# Minibinder edits against Methyltransferase type 12

The target is Methyltransferase type 12 from Propionibacteriaceae.

Target sequence: MEQSLPEHPVSAQPVPDTKDWTWTIRMRCPDCGLAAGTLDVLEIADRLEAAAVEWVQILTQNPAADRRPEPRVWSPLEYGAHVRDLIELYDARLVLMLVENDPAFANWDQDETAIASDYLSLDPDQVAAEIAGFSQTLVARIRALEESQLERRGFRSDGAEFTVRSFLQYFLHDVIHHLWDVTGQTAEA

Starting binder: MKRRKGTPEEKEHARAEVALALENLKGAFARFDRAYNERGNLKQAAFYAQLIHIHLIYLKHFLEVLQ

The predicted pose of the binder on its target:
């Protein structure tokens, strides 16, 4: 059962948040511009592949990649490491959705993970290599999906329900949104 | 989807998935160890414990295909 659309944290002070970003598959993101719910799975694979290339360039070609622009704003390295972990997690969850019936997932508290993270001590070149490897794996898996698999379900512990299709749409937004966090460039959809 | 004895093609795929799961487990354990033992970062350790758990389910599934 899909939950109600959560409140969007727009130009506001930190709110007690629901951490539910599932609305992003129903409407265009007002920040990064992605309309993830309009994408088919092959378009998702193509965009993930392109985003991974851009992440590799950001991390390997920016000598200030490990530098926060402001104390409360993550560096490109911190966003990149988060994206690396996200790609690995979502590939693993996708496989679980393909091999188990109606699996349940723990909700990953991204805000607490980000605050407590020690990502700044990581090597940007190593993080880039890991993004490339995990994304290559996930891209290949997405491209191999059969139509009959796209309606298989997964359930997040906060009550969010996903199909393989909506799960991948939701996932892509997360990756693209963090690219916008670093570059300010919007996606076309 | 109910599991059945794997075809030769399914077993070939399963061997590749087992190899991948093992590699991912090595990485996840190393990141858990760093988070927990080197950094004392319990929230990050819990995240990597979640990854380890999912990779083990994955590994078990594909090992069953090979039998």
């Amino acid at each position: 059962m899909e939950q109600s659309l959560p409140e969007h944290p727009v130009s506001a002070q930190p709110v007690p948040d629901t951490k539910d970003w599932t609305w992003t598959i129903r409407m265009r993101c007002p920040d990064c511009g992605l309309a993830a719910g309009t994408l088919d799975v092959l378009e998702i694979a193509d965009r993930l592949e392109a985003a991974a290339v851009e992440w590799v360039q950001i991390l390997t070609q920016n000598p200030a990649a490990d530098r926060r622009p402001e104390p409360r704003v993550w560096s490109p390295l911190e966003y990149g490491a988060h994206v690396r972990d996200l790609i690995e997690l979502y590939d693993a969850r996708l496989v679980l959705m393909l091999v188990e019936n109606d699996p349940a997932f723990a909700n990953w508290d991204q805000d607490e993970t980000a605050i407590a993270s020690d990502y700044l001590s990581l090597d940007p070149d190593q993080v880039a290599a890991e993004i490339a490897g995990f994304s290559q794996t996930l891209v290949a898996r997405i491209r191999a999906l059969e139509e009959s698999q796209l309606e298989r379900r997964g359930f997040r512990s906060d009550g969010a329900e996903f199909t393989v299709r909506s799960f991948l749409q939701y996932f892509l937004h997360d990756v693209i949104h963090h690219l916008w966090d670093v570059t300010g460039q919007t996606a076309e959809a | 989807m109910k599991r059945r004895k794997g075809t030769p093609e399914e077993k070939e795929h399963a061997r590749a998935e087992v190899a991948l799961a093992l590699e991912n487990l090595k990485g996840a354990f190393a990141r858990f160890d760093r988070a927990y033992n080197e950094r004392g970062n319990l929230k990050q350790a819990a995240f990597y414990a979640q990854l380890i758990h999912i990779h083990l389910i994955y590994l078990k599934h594909f090992l069953e295909v090979l039998q």

Every structure and binding effect described here was predicted by computation, not measured.

## Helix 2 and the target surface around E88

Changing the binder's H to Y at position 55, in helix 2, put the first mutant ahead of the starting design in the prediction. Y55 kept the histidine's hydrogen bond to target E88 and added packing against E88 and A92, so the larger ring probably filled the site better. This mutant became the reference.

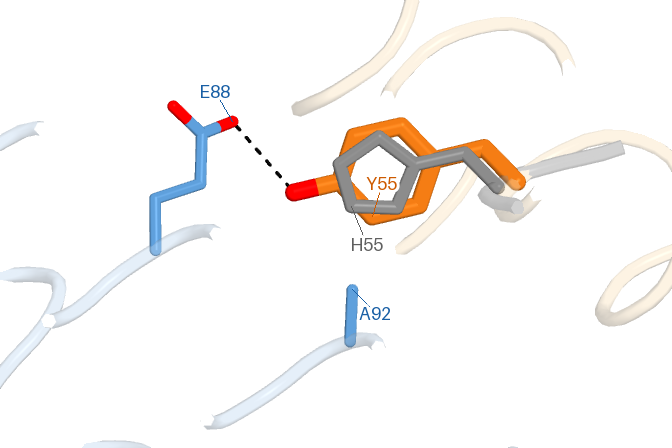
H to Y at position 55 with target E88 and A92, showing the old side chain in gray, the new in orange and target residues in blue. Each close-up shows one of several predicted models, with close polar atoms joined by dashes; a bond that most other predictions lack is treated as absent in the text.

Q to G at position 44 came out behind in the prediction. The glutamine had only grazed the target, but binder Y48 now lost its hold on target D85. Glycine may have loosened helix 2.

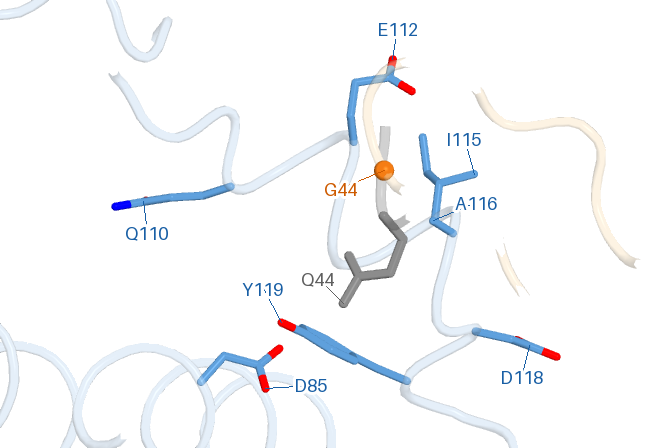
Q to G at position 44, with target D85, E112, I115, A116 and D118.

K to R at position 43 left the prediction level, and was not kept. The lysine had a backbone hydrogen bond with target Q110 and lay against D111. Arginine made no lasting contact, suggesting that those interactions mattered little.

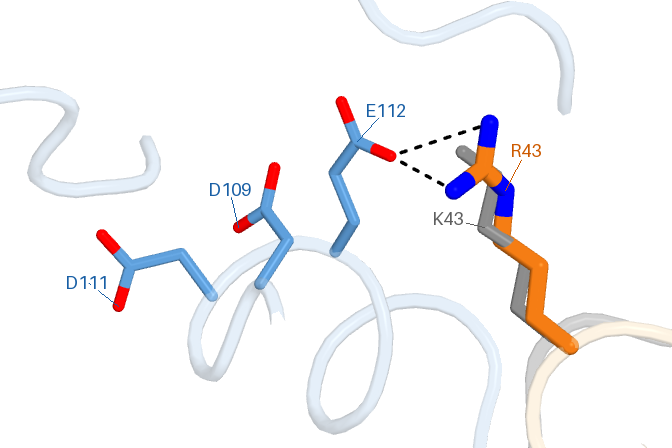
K to R at position 43, with target D109, D111 and E112.

With L to N at position 51, the mutant fell behind in the prediction. Leucine had nestled against target E88 and L89, whereas asparagine offered only a hydrogen bond to E88. That bond apparently could not replace the nonpolar packing.

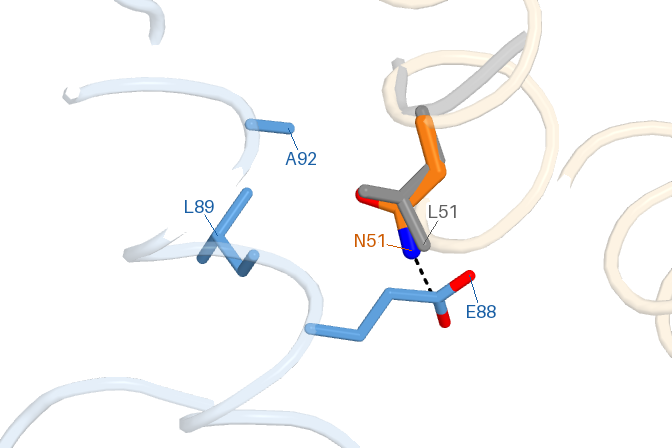
L to N at position 51, with target E88, L89 and A92.

## Helix 1 and the flanks of the interface

R to T at position 39, in helix 1, made no real difference to the prediction and was dropped. Threonine gave up the arginine's packing on target D118 and hydrogen bond to S121, so this edge seemed tolerant.

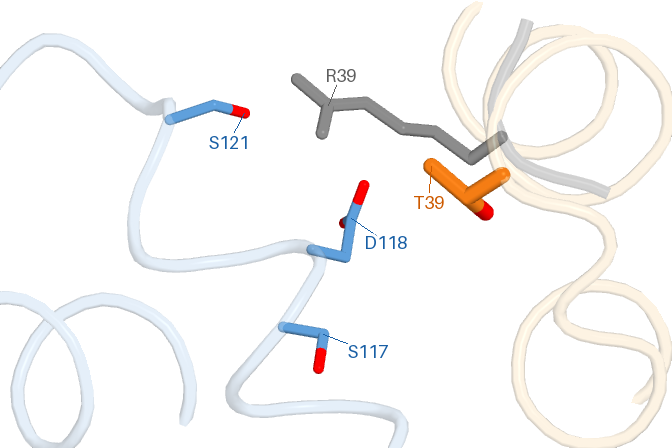
R to T at position 39, with target S117, D118 and S121.

A mutant combining V to I at position 18, N to R at position 24 and R to K at position 39 came out ahead in the prediction. Position 18 stayed clear of the target. Where asparagine had scarcely reached, R24 formed a salt bridge with target D91 and lay against F134, while K39 paired with target D118. Both positive side chains suited their acidic neighbours, though no edit was isolated. All three entered the reference.

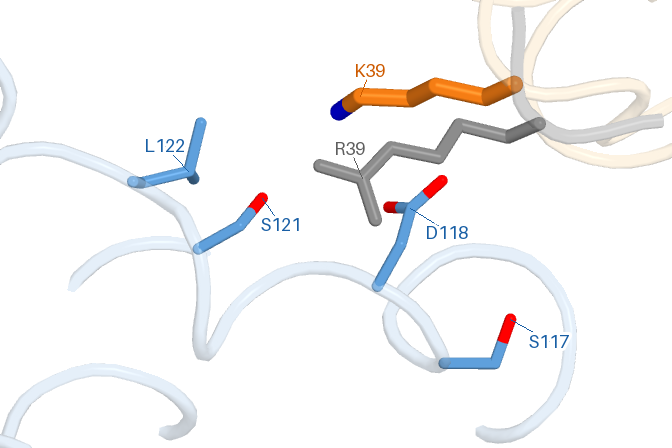
R to K at position 39, with target S117, D118, S121 and L122.

Together, L to M at position 20, R to A at position 24 and F to L at position 47 landed far behind in the prediction. M20 gained packing on target T137, but A24 lost the hold on D91 and F134. L47 still met target D85, L89 and W108, yet missed I115. Either smaller side chain could have contributed.

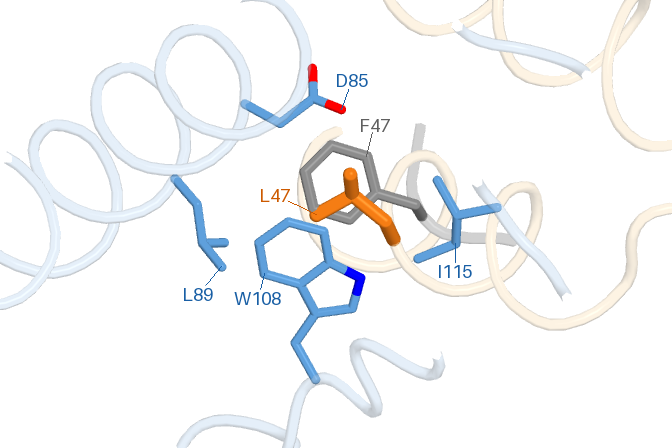
F to L at position 47, with target D85, L89, W108 and I115.

E to D at position 17 also finished behind in the prediction. The charge was unchanged, but the salt bridge to target R141 disappeared, probably because aspartate was too short.

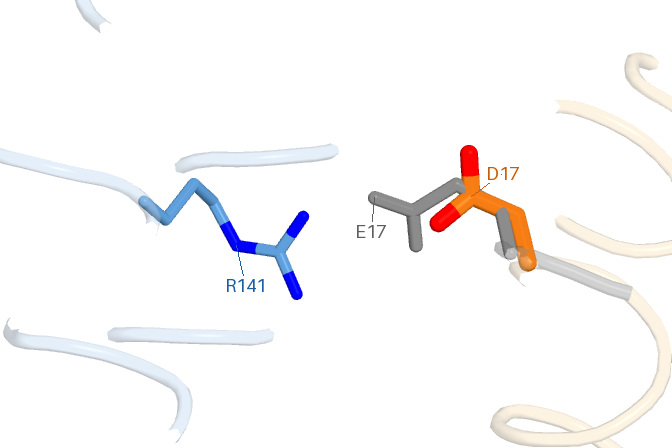
E to D at position 17, with target R141.

The prediction placed Q to V at position 44 behind the reference. By now, the glutamine was hydrogen bonding to target D118 and the backbone of I115. Valine instead rested against E112, T113 and A116, and the binder shifted. As with glycine, losing a long, polar, helix-friendly side chain may have unsettled this end of helix 2.

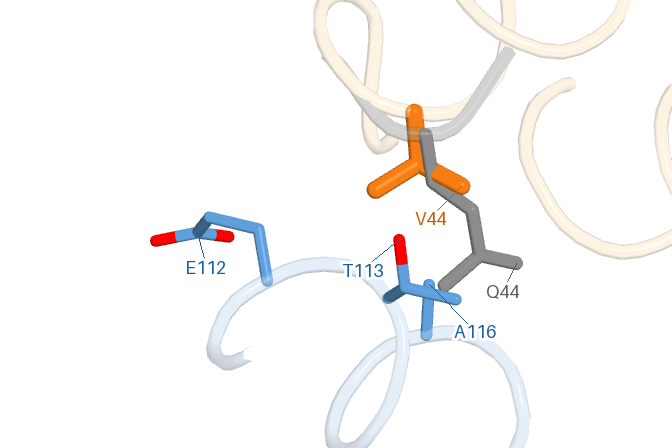
Q to V at position 44, with target E112, T113 and A116 and the old binder overlaid on the new pose.

## The patch around target V95 and V99

Y to N at position 58 came out ahead in the prediction and joined the reference. Tyrosine had hydrogen bonded to the backbone of target D91 and A92 and packed against A92 and V95. Asparagine retained the A92 bond and V95 contact, while binder Q50 and I57 gained packing on target A106 and E100, respectively. The smaller residue may have let helix 2 settle better.

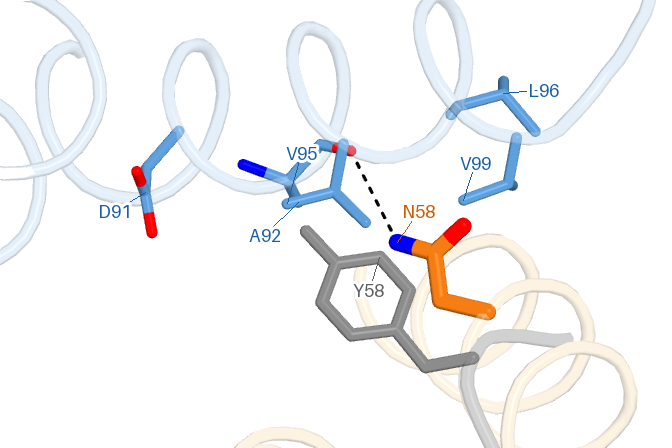
Y to N at position 58, with target D91, A92, V95, L96 and V99.

H to M at position 61 ran even with the reference in the prediction and was not adopted. Both residues leaned on target V99, which apparently did not require a ring.

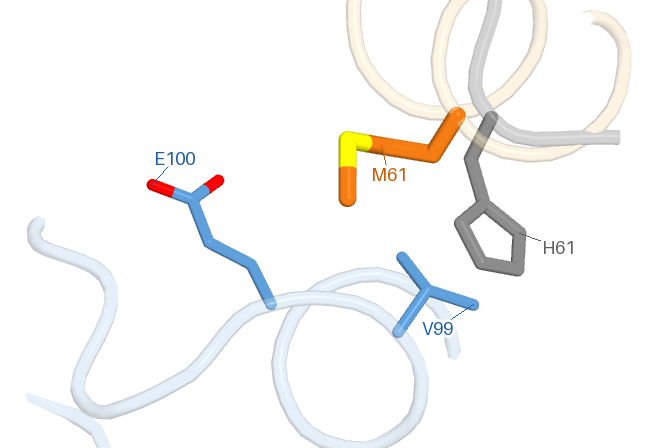
H to M at position 61, with target V99 and E100.

## Across both helices and their connecting loop

K to L at position 43, A to N at position 46 and L to N at position 51 jointly came out behind in the prediction. L43 touched target E112, and position 46 remained out of contact. N51 lost the leucine's packing on target E88 and L89, and binder Y48 and Q50 lost their hydrogen bonds to target D85 and R93. The earlier setback with N51 alone made it the likeliest cause.

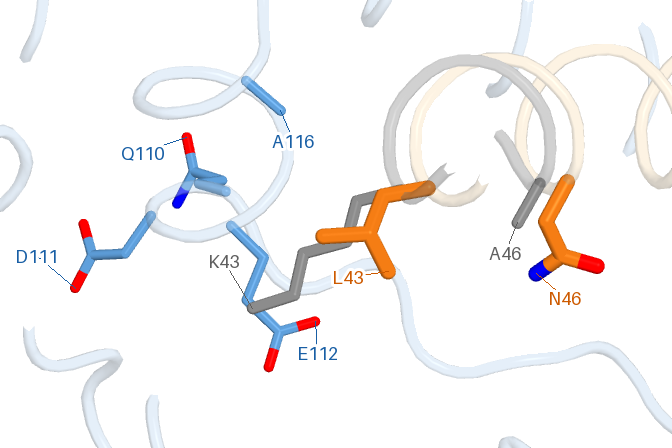
K to L at position 43 and A to N at position 46, with target Q110, D111, E112 and A116.

Combining R to F at position 24, R to H at position 34 and N to Y at position 58 left the mutant far behind in the prediction. F24 packed against target F134 and T137 but could not pair with D91, and H34 lost a hydrogen bond to target S121. Y58, already less favored than asparagine, bonded to target R141 instead of the A92 backbone. The cost may have been shared.

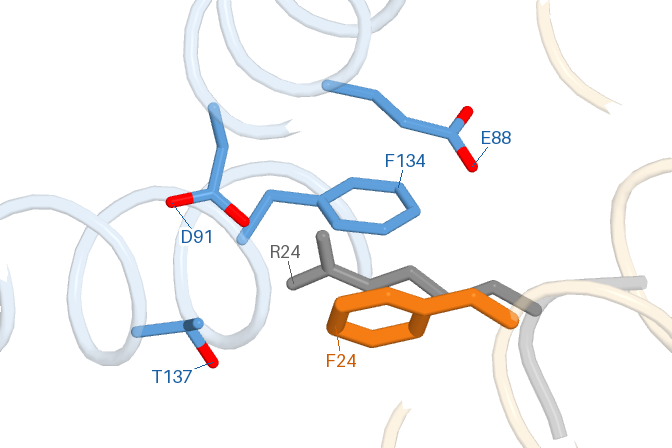
R to F at position 24, with target E88, D91, F134 and T137.

R to W at position 31, K to R at position 39 and I to K at position 57 together produced a tie in the prediction, and the reference stood. W31 gave up salt bridges to target E88 and E130, but removed a positive charge beside R84 and packed against R84 and L122. R39 paired with target D118, which the lysine had by then only brushed. K57 kept contact with target L96 and paired with E100. Gains and losses may have cancelled.

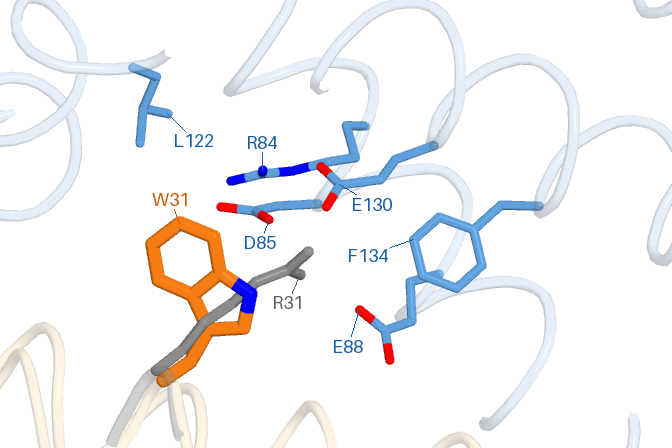
R to W at position 31, with target R84, E88, L122 and E130.

The mutant with R to K at position 24, I to Y at position 54 and H to S at position 61 trailed far behind in the prediction. K24 and S61 preserved their predecessors' contacts. Y54 spread beyond target A92 and L96 to L89, R93 and the backbone of A106, while binder Y48 and Q50 lost their hydrogen bonds to D85 and R93. The ring may have crowded the interface, but it was not tested alone.

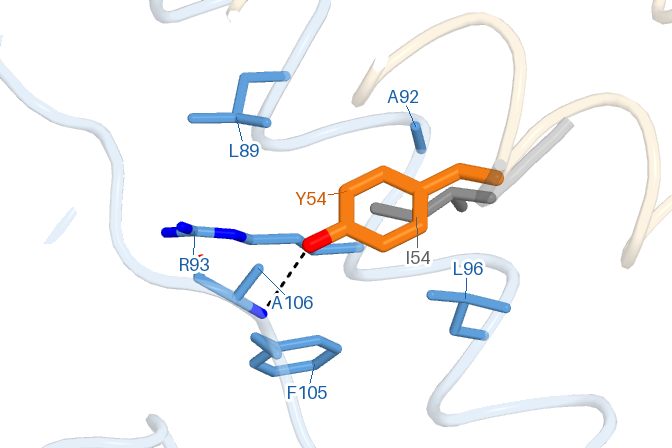
I to Y at position 54, with target L89, A92, R93, L96 and A106.

L to S at position 51 came out far behind in the prediction. Serine lost the leucine's contact with target E88 and L89, the binder shifted, and its R31 and R34 parted from target E130 and S121. Smaller than asparagine and also polar, serine seemed to leave a central anchor site empty.

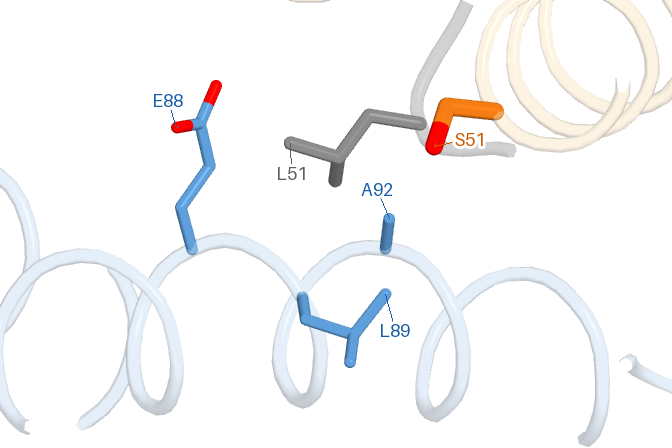
L to S at position 51, with target E88, L89 and A92.

With E to K at position 17, N to K at position 41 in the loop and N to R at position 58, the mutant fell far behind in the prediction. No reliable binding arrangement emerged, so contacts could not explain the result. Repulsion between K17 and target R141, or crowding by R58, remained a guess.

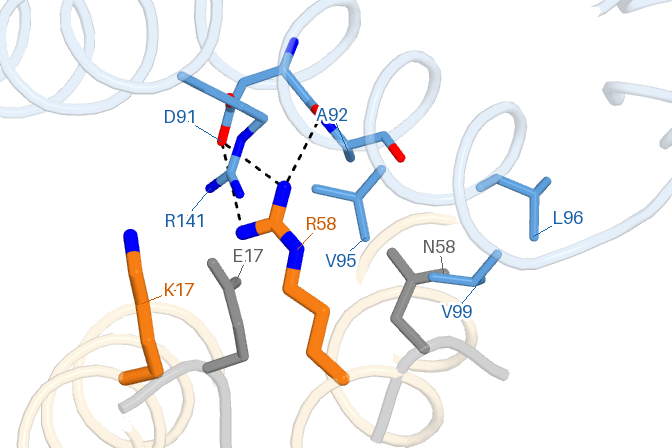
N to R at position 58 and E to K at position 17, with target D91, A92, V95 and R141.

The prediction put E to K at position 17, R to E at position 31 and H to E at position 61 far behind, too. The binder sat in a different pose. K17 bonded to target T137 instead of R141, E31 lost the arginine's links to E88 and E130, and E61 hardly reached V99. The reversals at 17 and 31 plausibly turned attraction into repulsion.

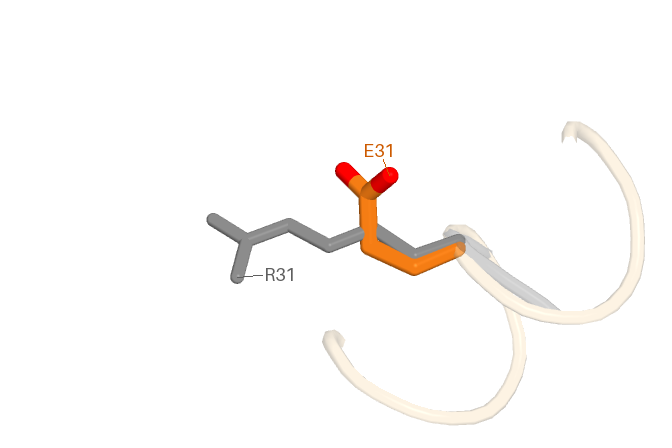
R to E at position 31, with the old binder overlaid on the new pose and no target residue near enough to draw.

## The interface as a whole

The best design carried I18, R24, K39, Y55 and N58. It came out far ahead of the start in the prediction, with a confidently modelled interface.

Final binder: MKRRKGTPEEKEHARAEIALALERLKGAFARFDRAYNEKGNLKQAAFYAQLIHIYLINLKHFLEVLQ

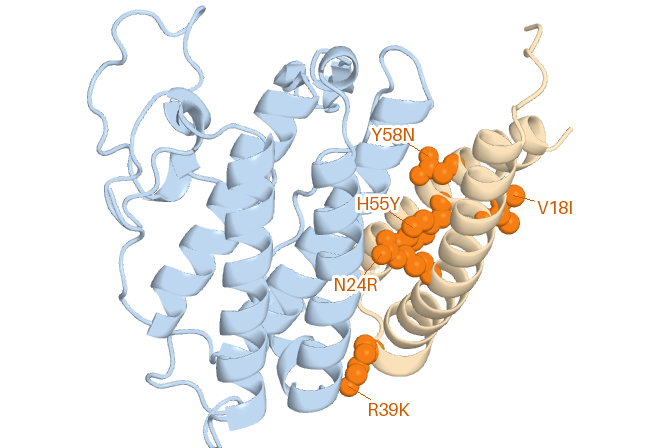
The final complex, with the target in pale blue, the binder in pale orange and side chains differing from the start as orange spheres.

The predictions favor a binder whose helix 2 covers target L89, A92 and L96 with well-fitted nonpolar side chains. L51 had the clearest support, while the case for F47 and I54 rested on combined edits. Tyrosine was preferred at 55, where it both bonded to and packed against target E88, and compact asparagine at 58, beside the A92 backbone. Position 44 favored glutamine.

On helix 1, the predictions favor glutamate at 17 to reach target R141 and, less certainly, a long positive side chain at 24 for D91 and F134. Binder positions 39, 43 and 61 tolerated the single edits tried. The predictions argue against small polar residues at 51, glycine or valine at 44 and a shorter acid at 17. Combined edits also suggested avoiding a bulky ring at 54 and reversed charges at 17 or 31.